# Side-chain swaps in a nanobody against a RelE/ParE family toxin

The target is a type II toxin-antitoxin system RelE/ParE family toxin from the Terrabacteria group.

Target sequence: MRRVSFCEEARAEFDEALAFYTAERVSLGEAFVAAVESATQRAQRHPESAPVIRGRVRWMHVERFPFSVFYSLVDDSIRVLAVAHERRRPFYWFSRR

Starting nanobody, numbered sequentially: QVQLQESGGGLVQAGGSLRLSCKASGIILRDIRTTWYRQAPGKERELVALINLGGHTGTVDSVKGRFTISRDNVQNTVYLEMNNLKPEDTAVYYCNALDFRRSRDYWGQGTQVTVSS

The two are predicted to dock like this:
Amino acid sequence: MRRVSFCEEARAEFDEALAFYTAERVSLGEAFVAAVESATQRAQRHPESAPVIRGRVRWMHVERFPFSVFYSLVDDSIRVLAVAHERRRPFYWFSRR
Amino acid sequence: QVQLQESGGGLVQAGGSLRLSCKASGIILRDIRTTWYRQAPGKERELVALINLGGHTGTVDSVKGRFTISRDNVQNTVYLEMNNLKPEDTAVYYCNALDFRRSRDYWGQGTQVTVSS
Repeated sequence: MRRVSFCEEARAEFDEALAFYTAERVSLGEAFVAAVESATQRAQRHPESAPVIRGRVRWMHVERFPFSVFYSLVDDSIRVLAVAHERRRPFYWFSRR
Repeated sequence: QVQLQESGGGLVQAGGSLRLSCKASGIILRDIRTTWYRQAPGKERELVALINLGGHTGTVDSVKGRFTISRDNVQNTVYLEMNNLKPEDTAVYYCNALDFRRSRDYWGQGTQVTVSS
């Protein structure tokens, strides 16, 4: 199974969203974690099935949440560049590594 | 039943303009992400432009300054204004709408754009 790693900014985005949902309700925070994990697992199994959005970056929707996971393939590993709210400006993450 | 219907494609000379439309029924486009993709023969489908829930838009570098995406919430329609068209813009253009609540996206049938020199 391909490794998954988060860049520093993507980790921060994930942690911030998790904190927000957990403050609303602990079970909502748990659901968010599970949905992000499900998105990364789908990318691990079928990395090229998701559409390319810019350069070599692909995206995977986080089920039932207004977020998407943006990732690239690096040496057969999944590199998560963003855990982005759908209201954010498109491509704001494009310089990330 | 959700339907996306693209229109506005056709044959145009280089330097010309077209406006593509993506009219939706069964889904409200103001509350979702809508994306224009294109696919040339023998190539992967590629993103061209998108408009998100907040009304922010993005275009890929190859069409920046030439293509503009917009949304008409009354008509439930997303447009792609294409100016200064080039032969490399020749492709079938597809509209995609993501319903994140159902975790499902929808595709239109595509509309052909052909740019001659």

Every structure and binding outcome here is a computed prediction, with no laboratory measurement behind it.

1. Should the binder swaps L to Y at position 53 and S to H at position 103 be avoided? Result: Yes, predicted binding drops sharply, and the starting design remains the incumbent, or best so far. Binder L53 lies against target E86 and R87, while S103 touches target E63 and hydrogen-bonds to the R64 backbone. Rings may crowd these sites, but the variant has no reliable pose to check.

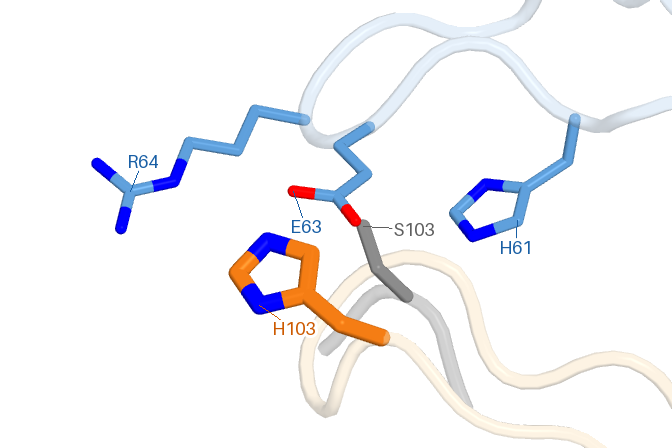
S to H at position 103 near target H61, E63 and R64, with the old side chain gray, the new orange and target residues blue. Here and below, any dashes link polar atoms that lie close in one sampled model; the text goes by what most predictions agree on, which may be fewer bonds.

2. Would a variant with N to Y at position 52 and G to I at position 58 outcompete the incumbent? Result: No, it is predicted to lose heavily. In CDR2, N52 hydrogen-bonds to the target backbone at E86 and R88, and G58 grazes target P90 and F91. No convincing complex emerges, perhaps because tyrosine cannot replace a compact amide or isoleucine lacks room.

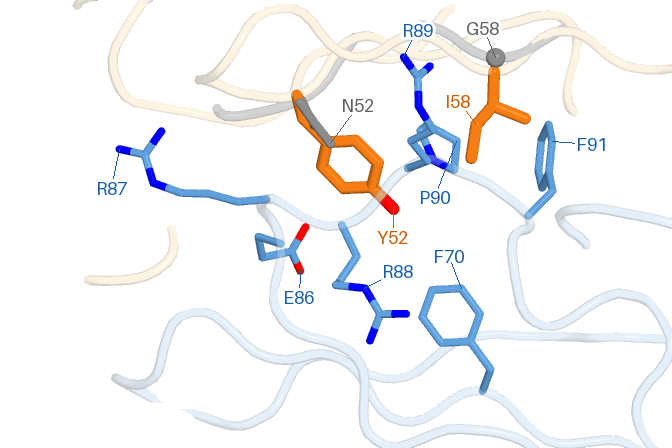
N to Y at position 52 and G to I at position 58, overlaid on the earlier pose near target E86 through F91.

3. What do L to R at position 53 and S to D at position 103 do to affinity? Result: They lower predicted affinity greatly, leaving the placement uncertain. L53 borders target R87 as well as E86, and S103 borders target E63. Each new side chain could therefore meet a like charge, though neither is tested alone.

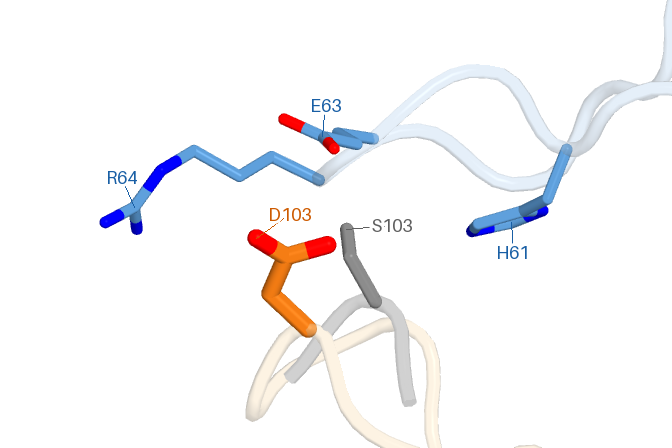
S to D at position 103 near target H61, E63 and R64.

4. Are R to L at position 33 and H to E at position 56 likely to hurt the interaction? Result: Yes, the predicted harm is large, with no dependable pose. In CDR1, R33 rests against target W59, hydrogen-bonds to S68 and forms a salt bridge with E86. Leucine can make neither polar link. Glutamate might suit target R89, which H56 touches, but any benefit is hidden.

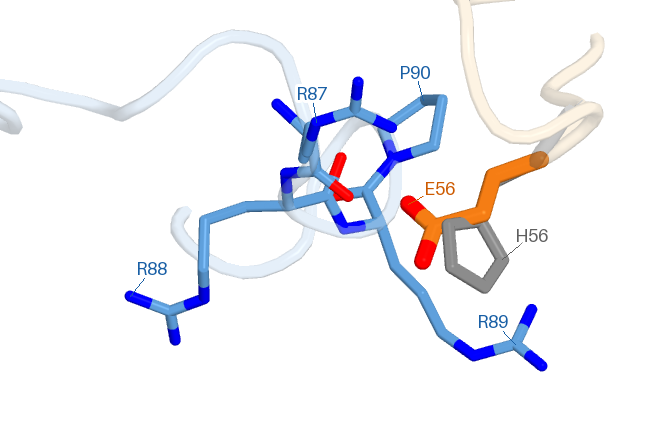
H to E at position 56, overlaid on the earlier pose near target R87 through P90.

5. Should L to F at position 50 and T to I at position 59 be avoided? Result: Yes, modelled binding falls steeply. Binder L50 nestles among target W59, P90 and F91, while binder T59 only brushes F91. Added hydrophobic bulk may overfill this patch, although the variant's placement is too uncertain to tell.

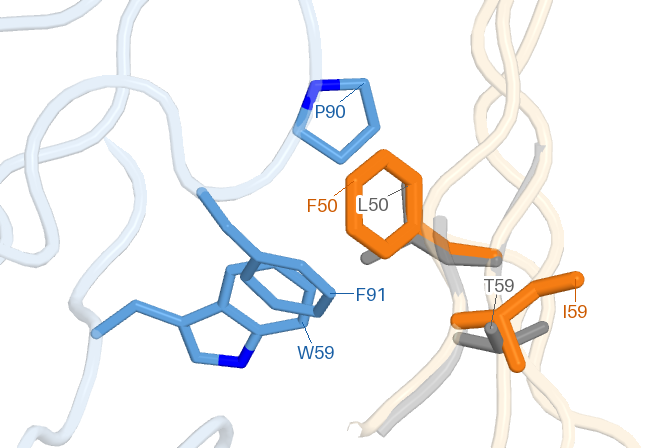
L to F at position 50 and T to I at position 59, overlaid on the earlier pose near target W59, P90 and F91.

6. Would R to Y at position 33 with F to L at position 100 outcompete the incumbent? Result: No, it is expected to fall far behind, without a credible pose. Tyrosine lacks the charge that pairs R33 with target E86. In CDR3, leucine removes the ring that F100 sets against target H61, F65 and P66. Either loss could matter.

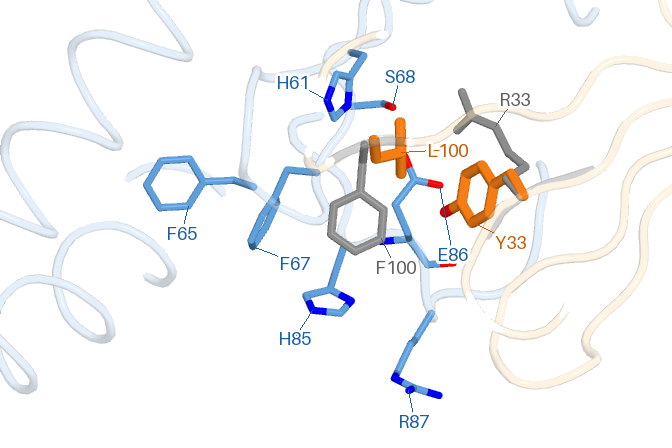
R to Y at position 33 and F to L at position 100, overlaid on the earlier pose near target H61, F65, S68 and E86.

7. What does L to I at position 98 do to affinity? Result: It lowers predicted affinity. Binder L98 leans on target H61, and the variant yields no trustworthy pose. Isoleucine is equally large but branches nearer the backbone, suggesting that shape matters here beyond hydrophobicity.

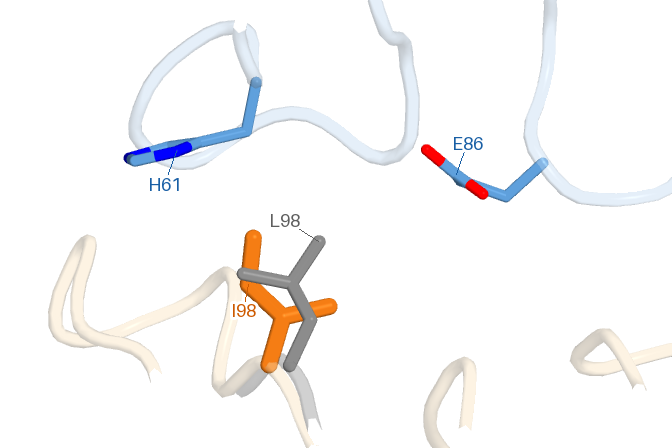
L to I at position 98 near target H61 and E86.

8. Is F to W at position 100 likely to hurt the interaction? Result: No, it is predicted to help, and the variant becomes the incumbent. W100 keeps contact with target F65 and P66 and now lies against R64. The broader ring plausibly covers this loop better. That apparently outweighs losing the H61 contact and backbone hydrogen bonds to target H61 and R64, and bringing binder K64 near the like-charged target R54.

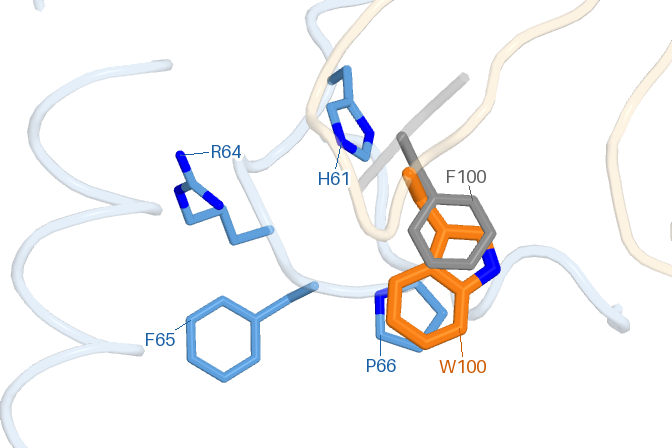
F to W at position 100 near target H61, R64, F65 and P66.

9. Should R to L at position 33 and L to W at position 50 be avoided? Result: Yes, predicted binding plunges, and no reliable complex forms. Leucine again forfeits R33's links to target S68 and E86, while tryptophan may be too large for L50's place beside target P90 and F91.

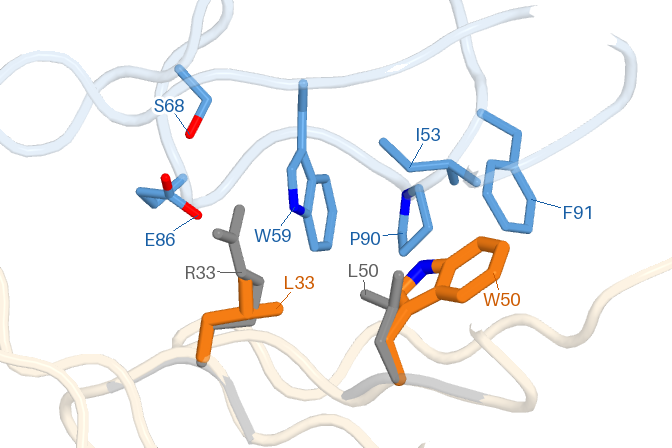
R to L at position 33 and L to W at position 50, overlaid on the earlier pose near target W59, S68, E86, P90 and F91.

10. Would L to I at position 53 with L to V at position 98 outcompete the incumbent? Result: No, it is predicted to lose. Binder I53 still touches target E86 and R87, but V98 meets target W59 instead of H61. Binder L47 loses W59, while L50 gains target I53. Together with trial 7, this hints that early branching suits position 98 poorly.

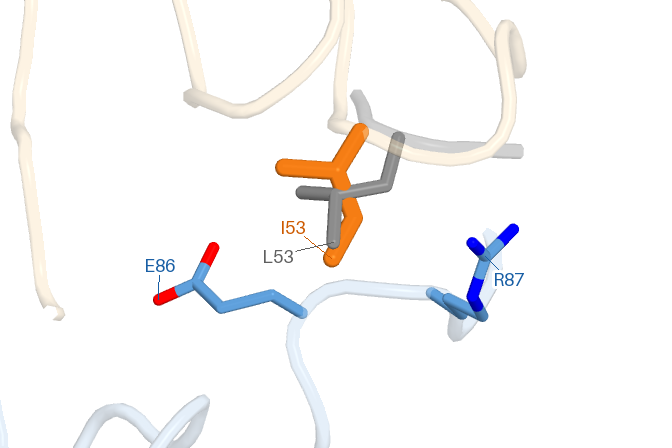
L to I at position 53 near target E86 and R87.

11. What do G to A at position 54 and T to L at position 57 do to affinity? Result: They raise predicted affinity, and both join the incumbent. Alanine's methyl turns a glancing touch on target R87 into packing, while L57, like threonine, only skims target P90. In the binder framework, Y37 gains a hydrogen bond to target W59, E44 a salt bridge to R58, and L47 a backbone hydrogen bond to V52. Binder L47 loses target W59, and N52 its bond to E86. The interface seems to resettle, and neither swap can take sole credit.

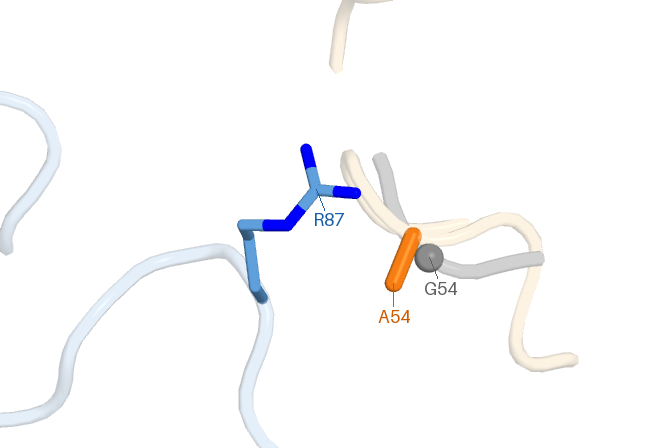
G to A at position 54 near target R87.

12. Is R to I at position 101 likely to hurt the interaction? Result: Yes, predicted binding weakens. Both side chains scarcely reach target R64. Binder L50 even regains target W59, and N52 its bond to the E86 backbone, so the contacts do not explain the decline.

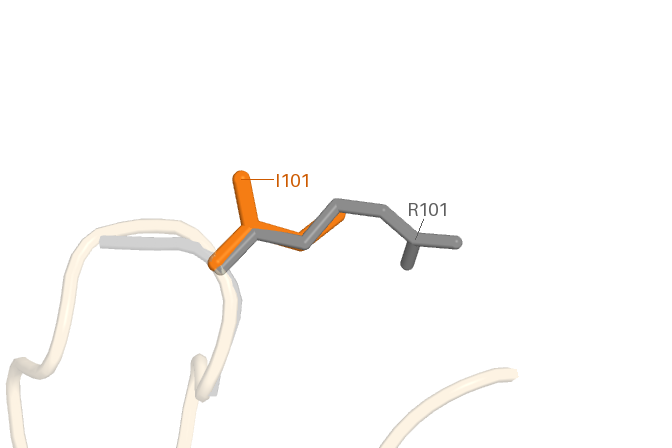
R to I at position 101, with no target residue close enough to draw.

13. Should H to S at position 56 and T to S at position 59 be avoided? Result: Yes, computed binding drops. H56 hydrogen-bonds to the target R87 backbone and rests on R89 and P90, whereas serine loses the bond and hardly reaches either residue. Binder position 59 stays marginal to target F91, so the shorter side chain at 56 is the likelier cause.

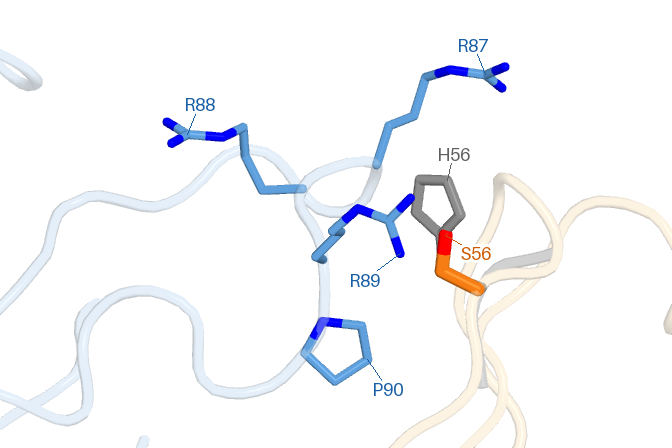
H to S at position 56 near target R87 through P90.

14. Would R to K at position 33 with L to G at position 57 outcompete the incumbent? Result: No, it is predicted to lose badly. K33 retains the links to target W59, S68 and E86, and G57 still skims P90. However, the framework bonds gained in trial 11 vanish. Both trials change position 57, so leucine there may support the pose indirectly, though lysine could also contribute to the loss.

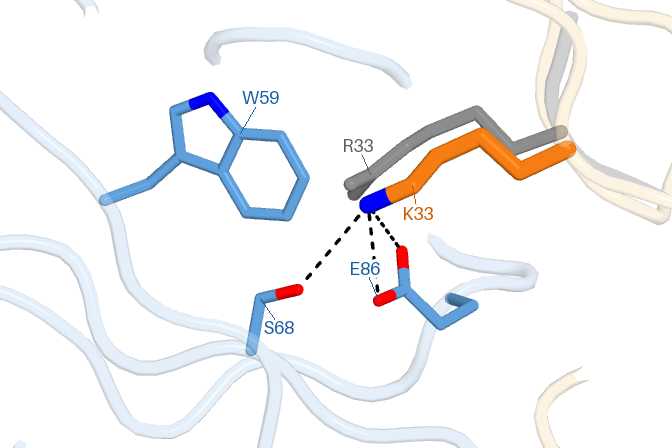
R to K at position 33 near target W59, S68 and E86.

15. What do H to F at position 56 and W to F at position 100 do to affinity? Result: They cut predicted affinity severely, leaving no dependable pose. F56 cannot make histidine's side-chain hydrogen bond to the target R87 backbone, and F100 undoes the favorable swap beside target R64, F65 and P66. Earlier designs dock with F100, so position 56 probably contributes.

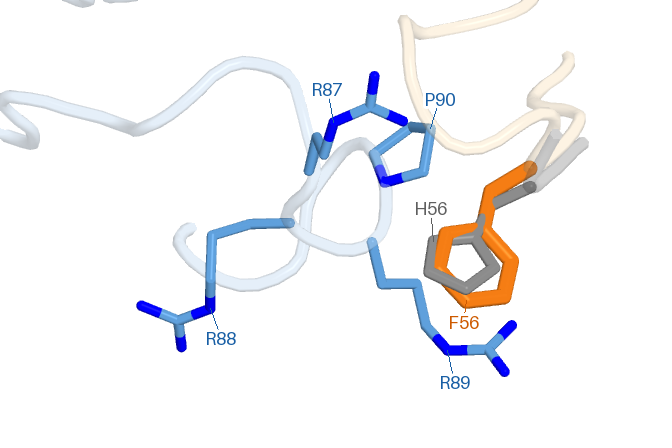
H to F at position 56 near target R87 through P90.

16. Are I to V at position 32 and H to Q at position 56 likely to hurt the interaction? Result: No, they are predicted to help, and both enter the incumbent. Q56 lies along target R89 and hydrogen-bonds to its backbone instead of R87's, giving up P90. Binder R33 adds packing with target E86, and L50 regains W59. Glutamine's flexible amide may suit this loop, but V32 could act indirectly, although position 32 has no lasting target contact before or after.

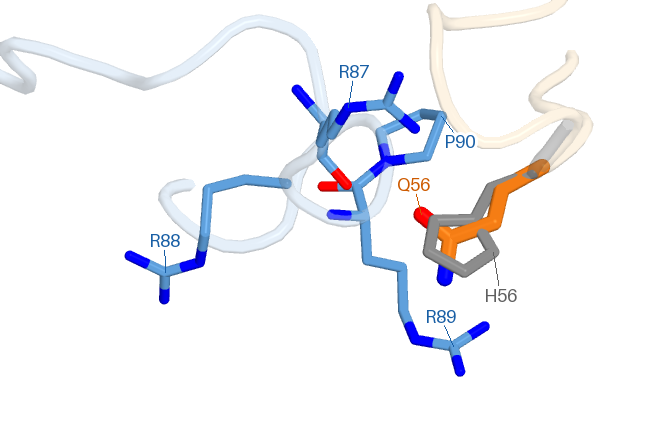
H to Q at position 56 near target R87 through P90.

17. Should L to G at position 50 and L to A at position 53 be avoided? Result: Yes, predicted binding drops sharply. G50 loses target W59 and only grazes P90 and F91, while A53 loses leucine's packing and backbone bonds at target E86 and R87. The pose shifts: binder L98 gains target W59, but R33 leaves W59 and S68, and A54 leaves R87. The leucines' bulk plausibly helps seat the binder.

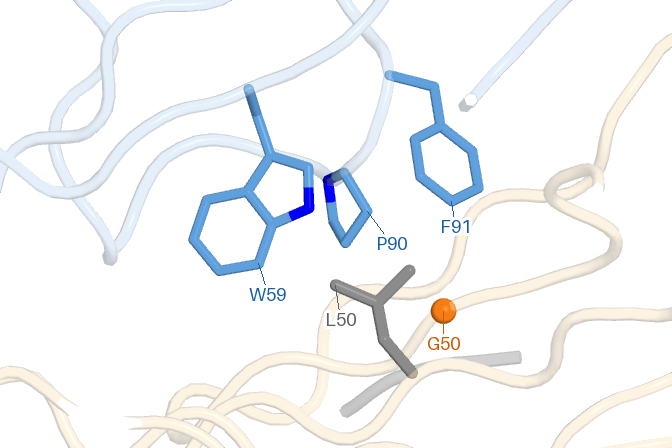
L to G at position 50 near target W59, P90 and F91.

18. Would R to D at position 33 with L to F at position 53 outcompete the incumbent? Result: No, it is predicted to trail by far, with no credible pose. Aspartate puts a negative charge where R33 pairs with target E86, likely causing repulsion. Phenylalanine may also crowd L53's site beside target E86 and R87.

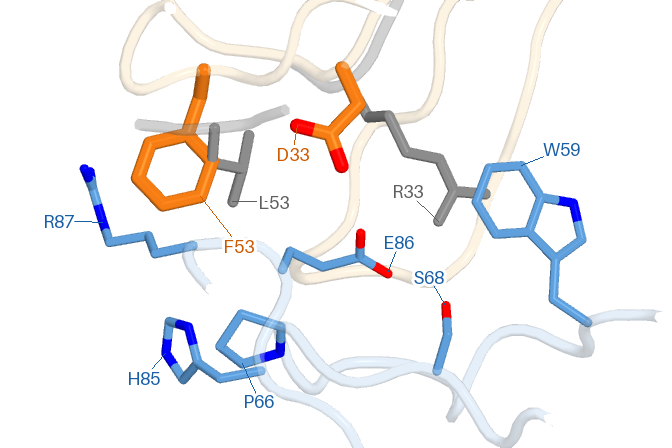
R to D at position 33 and L to F at position 53, overlaid on the earlier pose near target W59, S68, E86 and R87.

The best design comes from trial 16 and carries V32, A54, Q56, L57 and W100. Its modelled interface is confident, and it is predicted to bind far better than the start.

Final sequence: QVQLQESGGGLVQAGGSLRLSCKASGIILRDVRTTWYRQAPGKERELVALINLAGQLGTVDSVKGRFTISRDNVQNTVYLEMNNLKPEDTAVYYCNALDWRRSRDYWGQGTQVTVSS

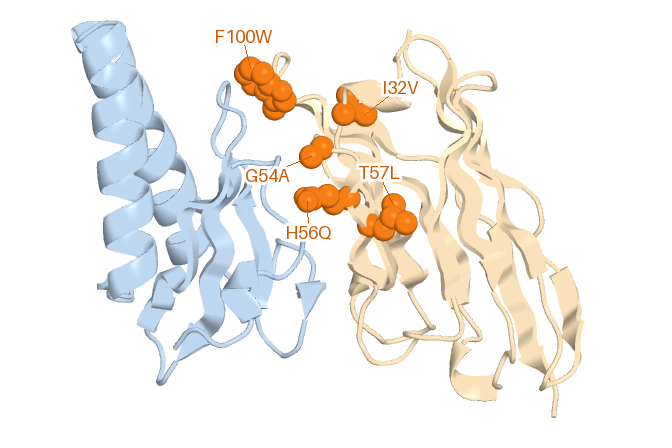
The final complex, with the target pale blue, the binder pale orange and side chains that differ from the start as orange spheres.

For this target, the predictions favor arginine at binder position 33, facing target W59, S68 and E86, and tryptophan at 100, against target R64, F65 and P66. They favor leucines at 50, on the target's W59, P90 and F91 patch, and at 98, beside target H61. Along the target loop from E86 to P90, they favor binder N52 and Q56 for backbone hydrogen bonds and L53 and A54 for packing, with L57 nearby. Binder S103 offers a small polar partner for the target R64 backbone. In the framework, Y37 and L47 contact the target around P51 to I53, while E44 and D61 pair with target R58 and R54.

The predictions discourage removing the positive charge at binder position 33, placing aromatics at 50, 52 or 53, shrinking 50, 53 or 56, and using early-branching side chains at 98 or isoleucine at 101. Most of these cautions come from paired swaps, so only the preferences for W over F at 100, L over I at 98 and R over I at 101 are isolated.